Engineer: The target is an EthD family reductase, with this sequence: MKSKSIFLLLFALAHFAMGQESTSVKKGMTKIAILYPSGEGHTFDMEYYATQHMPMVAELFGEPLRHWAIDKGMSGRTPDAPLPYVAVGYFYFDSLEAYEKAFGPNAEKILGDIPNYTNIQPTVQISEVIR

The starting minibinder is: MKLKDLEKKTGAKVSKKDQPNSKLIFDYQEEVELKNGEDIPLKVRIWENKDGSYFVLFLGLGNPVKYKFFFADTEEEAAEIVDENYDEFLEKIR

The two are predicted to dock like this:
């Protein structure tokens, strides 16, 4: 039983690692950045975001989602500069159309989950990957 | 404006949804005809969060989906947000 438990843990870790490295970011992809600005009274539950919200969204998007990532804000340009964002989420798709097709059917569930981790109004930017 | 006033104005009914950290307290839906003749759902929802704050969500379920959301400190503020922003959002999705 103990050896089976160790095997299941290693198997689960391998699946997670392979999922994170399944697709590289390439020129021409569509990138969605979801930026959560810092500010007085702003709250952000990074553990829920990283372990519940973003994995749920990634699963809902499915195969069309090429890559996703999460950043925790550290500082502005200098150590004394105000922190501009407490967190940033990223999604990468082959095109804007691919993103819209993935998001549309899942919008209610994705957007309705926001208050479970933050009271911050995010800034969303859709970009083309140049490099 | 109080939430009950918004409910009467819209005809919406309060419903309860099973959510871990919030409770759905307002749930309105209407069909909207787009300029191209297509009908899409417009949805407006208010959640009361565990910390006593409120989340207001507008959804236009066309292609592409359009949305807007707000945070509020009181139930009355949340109801006012819906009342004050409904027409602008409707125009945005049509």
């Amino acid at each position: 039983m103990k050896s089976k438990s160790i095997f299941l843990l290693l198997f689960a870790l391998a699946h997670f690692a392979m999922g994170q490295e399944s697709t590289s970011v390439k020129k021409g992809m569509t990138k969605i950045a979801i930026l959560y600005p810092s500010g007085e009274g702003h709250t952000f539950d990074m553990e829920y975001y990283a372990t519940q919200h973003m994995p749920m969204v990634a699963e809902l998007f499915g195969e069309p989602l090429r890559h996703w990532a999460i950043d925790k804000g550290m500082s502005g340009r200098t150590p004394d500069a105000p922190l501009p964002y407490v967190a940033v989420g990223y999604f990468y798709f082959d095109s804007l159309e691919a993103y819209e097709k993935a998001f549309g059917p899942n919008a209610e569930k994705i957007l309705g989950d926001i208050p479970n981790y933050t009271n911050i109004q995010p800034t969303v930017q859709i970009s083309e990957v140049i490099r | 404006m109080k939430l009950k006033d918004l409910e009467k104005k819209t005809g919406a009914k309060v419903s309860k949804k099973d959510q871990p950290n919030s409770k759905l307290i307002f749930d309105y839906q209407e069909e909207v005809e787009l300029k191209n003749g297509e009908d899409i759902p417009l949805k407006v929802r208010i959640w009361e969060n565990k910390d006593g704050s409120y989340f207001v969500l507008f959804l236009g379920l066309g292609n592409p989906v359009k949305y807007k959301f707000f945070f509020a400190d009181t139930e009355e503020e949340a109801a006012e947000i819906v009342d004050e922003n409904y027409d602008e959002f409707l125009e945005k999705i049509r």

Analyst: Every structure and binding effect here is predicted, and none is measured.

Engineer: Before I put F55W on the order sheet, is it expected to hurt binding?

Analyst: Yes, predicted binding suffers. The binder's Phe55, on strand 3, rests against the target's Leu111, Ile114 and Pro115. Tryptophan trades Leu111 for the target's Asn119, while binder Phe71 loses target Thr118 and Ile120. The larger ring may disturb the neighbouring fit. The start remains the working design.

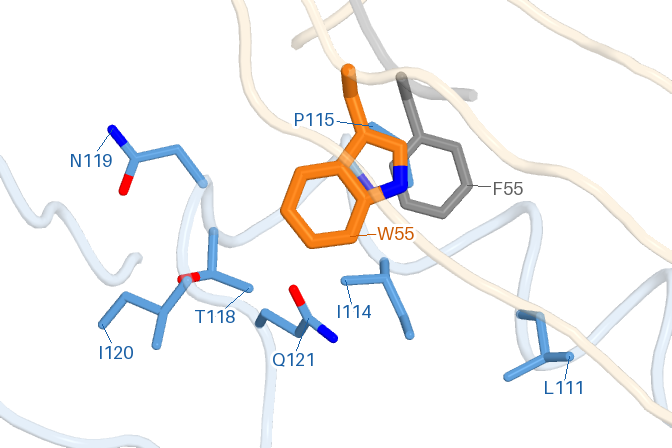
F55W, with the old side chain gray, the new one orange and target residues blue, including Leu111, Ile114, Pro115 and Asn119. Throughout, dashed lines are the polar contacts of just the one model drawn; the text goes by what most predictions agree on, which may be fewer bonds.

Engineer: How would you characterise the impact of Q19L+R45K+F55K on the bound state?

Analyst: The modelled bound state is greatly destabilised. Leu19 gains contact with target Asn116, and Lys45 preserves the salt bridge to target Glu108. Lys55 hydrogen-bonds to the backbone of target Leu111 but stops packing against that residue and Ile114. A charge in this hydrophobic patch is a plausible cause, though the round doesn't isolate it.

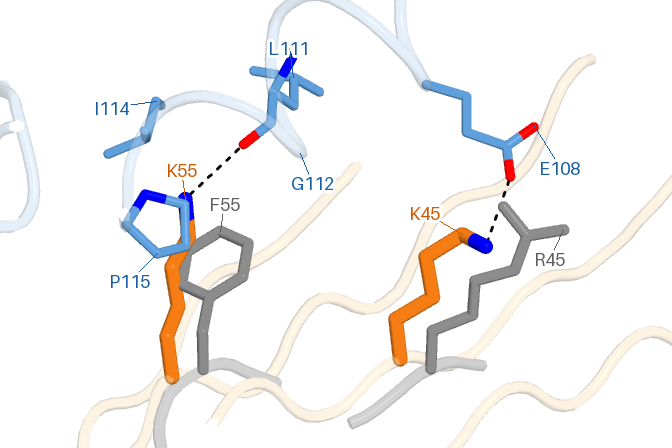
F55K and R45K, with target Glu108, Leu111, Ile114 and Pro115.

Engineer: Sort K43Y into one of three bins: stronger binder, weaker binder, or no change.

Analyst: Weaker binder, by prediction. Lys43, on the binder's strand 2, lies against target Glu108 and forms a salt bridge with it. Tyrosine is uncharged and only grazes that glutamate, so the lost charge pairing probably explains the decline.

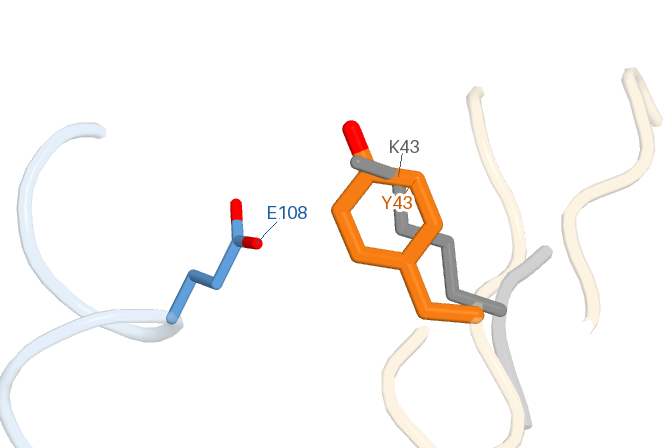
K43Y beside target Glu108.

Engineer: How would L59R change the interaction with the target?

Analyst: It likely wouldn't change predicted binding. Leu59, on strand 3, leans on target Glu108, and arginine adds a salt bridge there. However, binder Lys43 loses its own bridge to that residue, and nearby packing shifts. One charge pair seems to replace another, so the working design keeps leucine.

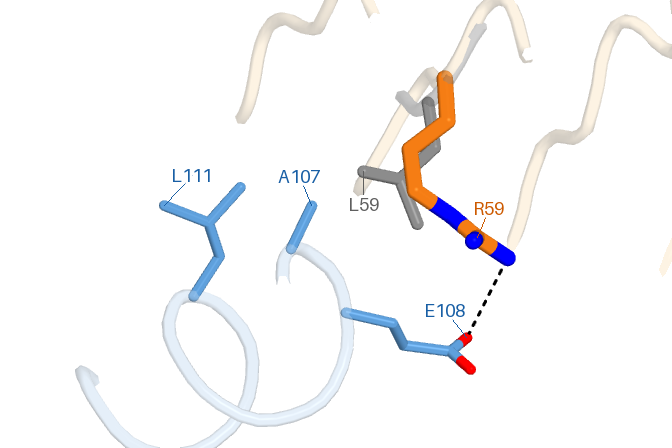
L59R with target Ala107, Glu108 and Leu111.

Engineer: If I order F70R, should I expect binding to suffer?

Analyst: No, it's predicted to be essentially neutral. At this strand 4 position, phenylalanine and arginine both only brush target Gln121, which may be why such different chemistry matters so little. The mutation isn't kept.

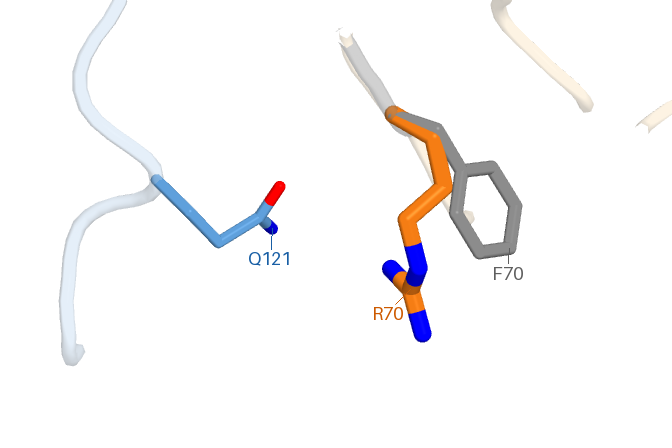
F70R near target Gln121.

Engineer: What does L59K do to the bound state?

Analyst: It is strongly destabilised in the prediction. Leucine sat against target Glu108, but the lysine variant can't be placed on the target with confidence, so there are no reliable contacts to explain it. Since arginine was tolerated here, positive charge alone is an unlikely reason.

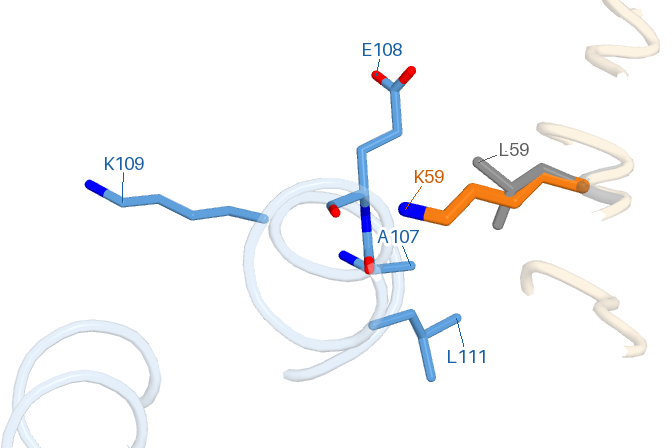
L59K laid onto the earlier design's pose, with target Ala107, Glu108, Lys109 and Leu111.

Engineer: Which bin for F55S+V65A+F69Y: stronger, weaker or no change?

Analyst: A much weaker predicted binder. Ser55 gives up the ring's packing and scarcely reaches target Pro115. Ala65, in a loop, only skims target Gly104, where valine nestled. Tyr69 hydrogen-bonds to the target's Leu111 backbone and, through its own backbone, to Gln121. Lost hydrophobic contact may outweigh those bonds, but the mutations' effects can't be separated.

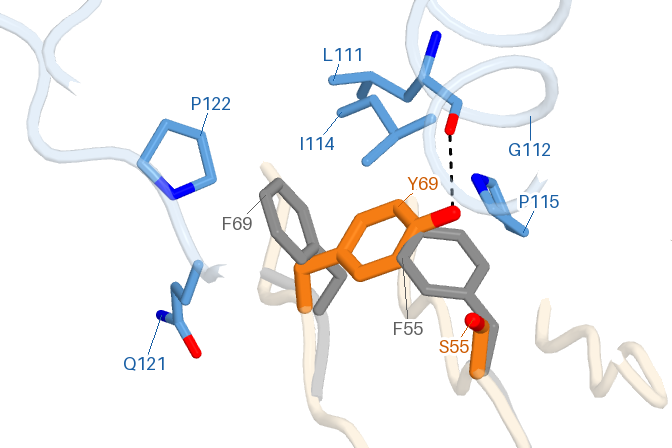
F69Y and F55S, with target Leu111, Ile114, Pro115 and Gln121.

Engineer: How would F69S alter the interaction?

Analyst: It is predicted to strengthen it. Phe69, on strand 4, lay against the target's Leu111, Ile114, Gln121 and Pro122. Serine gives up that packing and hydrogen-bonds to Gln121 through both backbone and side chain. Binder Asp51 also gains a hydrogen bond to target Asn119. A small polar residue may let the strand settle against this target loop. F69S enters the working design.

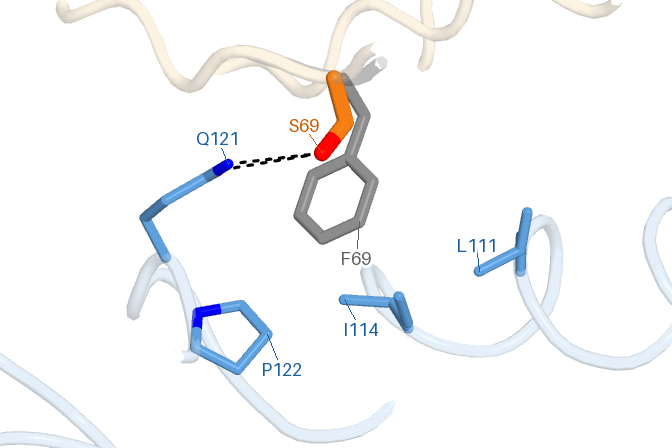
F69S with target Leu111, Ile114, Gln121 and Pro122.

Engineer: Before F55Y goes on the order sheet, does it hurt binding?

Analyst: Yes, computed binding falls relative to the new working design. Phe55 now rests on target Ile114 and Pro115. Tyrosine keeps those contacts and adds a hydrogen bond to the backbone of target Leu111, so the contacts don't explain the loss. Stripping water from the hydroxyl might cost more than the bond returns.

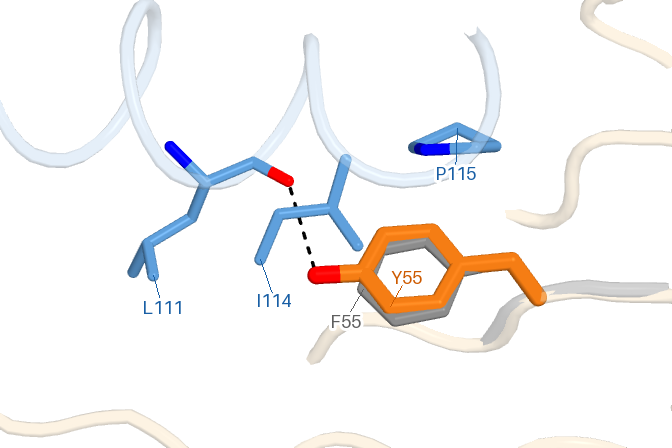
F55Y with target Leu111, Ile114 and Pro115.

Engineer: How would you describe the bound state with Y28K+F55Y+F70Y?

Analyst: Destabilised, according to the prediction. Position 28, on strand 1, has no lasting target contact with either residue, and Tyr70 grazes target Gln121 as phenylalanine did. Tyr55 again bonds to the backbone of target Leu111. F55Y alone was unfavourable in this same design, so it could account for the result.

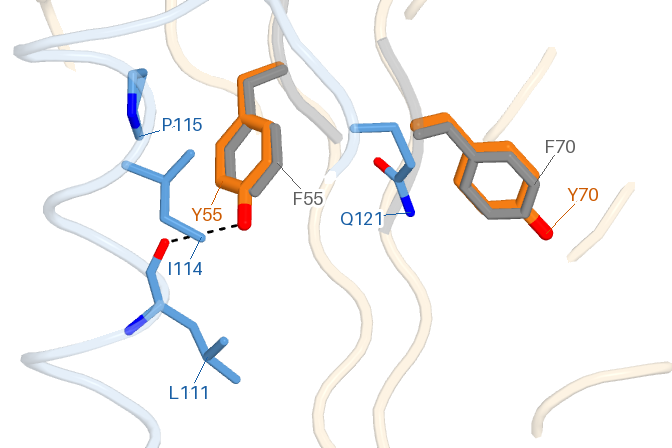
F55Y and F70Y, with target Leu111, Ile114, Pro115 and Gln121.

Engineer: Is D27E a stronger binder, a weaker binder, or no change?

Analyst: Weaker, as modelled. Neither aspartate nor glutamate at this strand 1 position holds a target contact, yet binder Lys43 and Arg45 both lose their packing against target Glu108. The longer acid might influence those basic side chains indirectly. Asp27 stays.

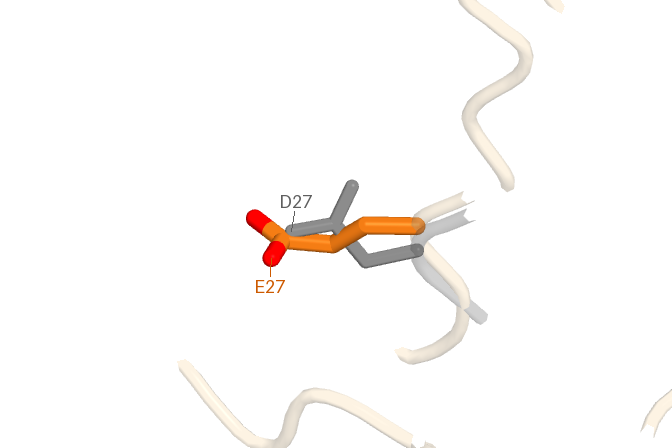
D27E, with no target residue close enough to be drawn.

Engineer: How would D5E+K8E+N49I change the interaction?

Analyst: It would strengthen it, the prediction says. Positions 5 and 8, on helix 1, make no persistent target contact before or after. On strand 2, Asn49 touched target Pro115, and isoleucine packs against both Pro115 and Asn119. That broader fit is the likeliest contributor, although N49I isn't tested alone. All three mutations join the working design.

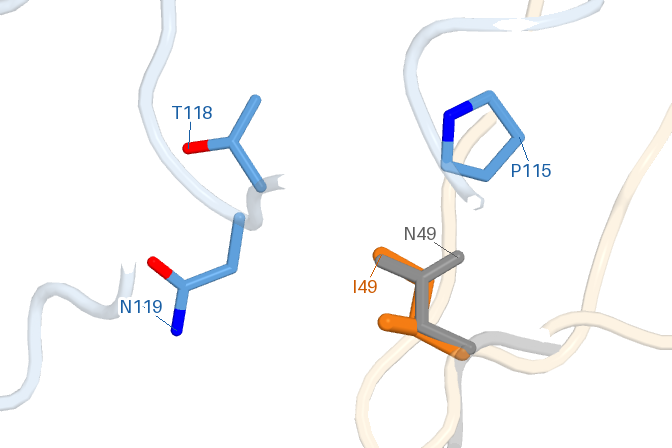
N49I with target Pro115, Thr118 and Asn119.

Engineer: Suppose I order F55Y on this working design. Does it hurt binding?

Analyst: No, here the predicted effect is essentially neutral. Tyrosine again keeps target Ile114 and Pro115 and bonds to the Leu111 backbone. These contacts don't reveal why the earlier penalty disappears, but the surrounding sequence seems to matter. With no gain, Phe55 stays.

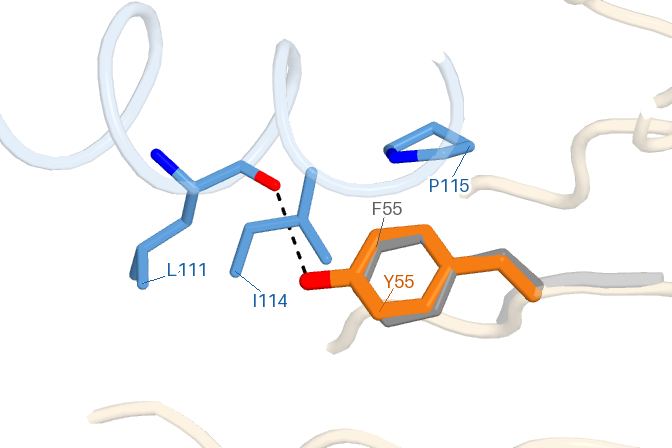
F55Y beside target Leu111, Ile114 and Pro115.

Engineer: What is the impact of N21S+R45Q+F71E on the bound state?

Analyst: The computed bound state is severely destabilised. Ser21 loses the hydrogen bond that asparagine made to the backbone of target Asn116. Gln45 reduces the salt bridge with target Glu108 to a hydrogen bond. Phe71, on strand 4, covered the target loop from Thr118 to Gln121, which glutamate hardly reaches. Any of these losses could contribute.

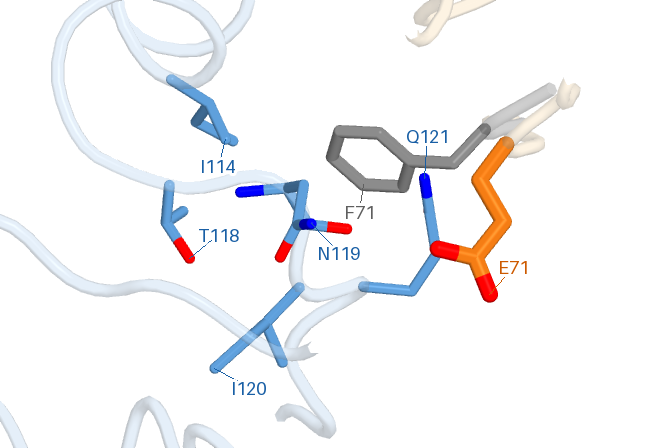
F71E with target Thr118, Asn119, Ile120 and Gln121.

Engineer: Sort S15V+F55Y+E80D: stronger, weaker or no change?

Analyst: No change in predicted binding. The binder's loop position 15 and helix 2 position 80 have no stable target contact in either form. Tyr55 adds its usual bond to the backbone of target Leu111, again without evident benefit. None of these is carried forward.

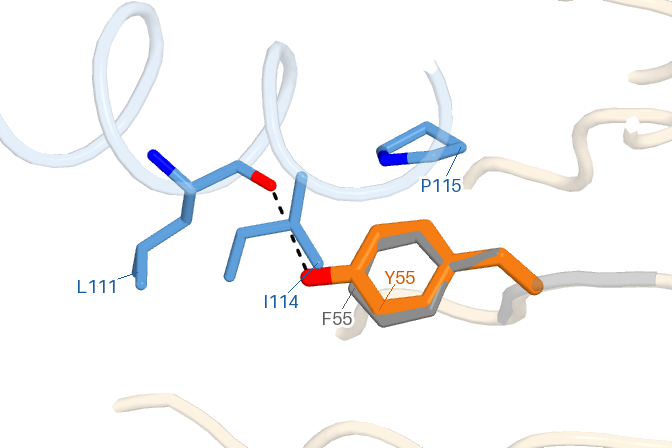
F55Y and the target's Leu111, Ile114 and Pro115.

Engineer: How would P20A+V65K+F70W affect the interaction?

Analyst: It is expected to weaken it sharply. Ala20 loses the proline's contact with target Tyr48. Val65 sat against target Gly104 and Ala107, and lysine retains only Gly104. Trp70, like phenylalanine, just brushes target Gln121. The lost nonpolar contacts in the binder's loops are the likelier causes, though neither is isolated.

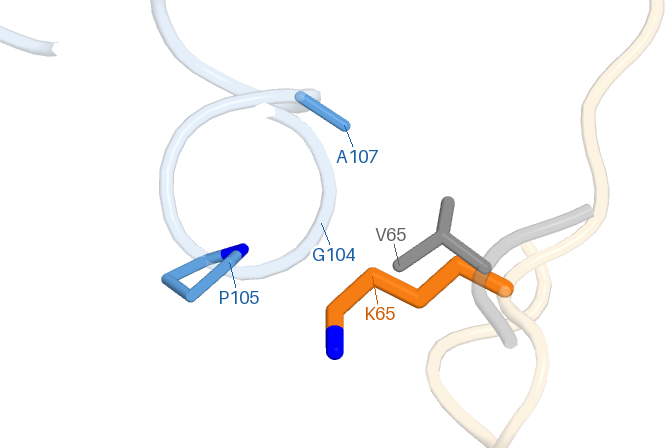
V65K with target Gly104, Pro105 and Ala107.

Engineer: Which design comes out best overall?

Analyst: The one carrying D5E+K8E+N49I+F69S. Its predicted binding is far better than the start's, and its interface is modelled with confidence. Its sequence is: MKLKELEEKTGAKVSKKDQPNSKLIFDYQEEVELKNGEDIPLKVRIWEIKDGSYFVLFLGLGNPVKYKSFFADTEEEAAEIVDENYDEFLEKIR

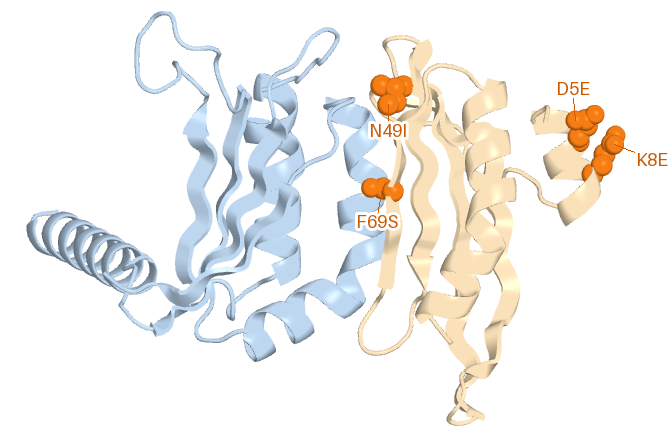
The whole final complex, with the target pale blue, the binder pale orange and side chains that differ from the start as orange spheres.

Engineer: What does this target want from a binder?

Analyst: The predictions favour a sheet that lays nonpolar side chains along the target's helical surface. Binder Tyr67 and Leu57 meet target Leu111, while Trp47, Phe55 and Ile49 gather around target Pro115. In the binder's loops, Val65 meets target Gly104 and Ala107, and Pro20 meets target Tyr48.

They also favour basic residues at binder positions 43 and 45 to pair with target Glu108. Along the target's Thr118 to Gln121 loop, the preferred combination is aromatic Phe71 beside small, hydrogen-bonding Ser69. Binder Asp51 bonds to target Asn119, and binder Asn21 and Ser22 to target Asn116. Several of these positions are never varied alone, so their roles rest mainly on modelled contacts.

The predictions argue against tyrosine at binder position 43, lysine at 59 and glutamate at 27, even though that last site lies off the interface. At 55, nothing tried beats phenylalanine: tryptophan is worse, and tyrosine is neutral at best despite its extra hydrogen bond. Putting charged or very small residues at 55 or 65, or an acid at 71, also looks unfavourable, although that evidence comes only from combined mutations.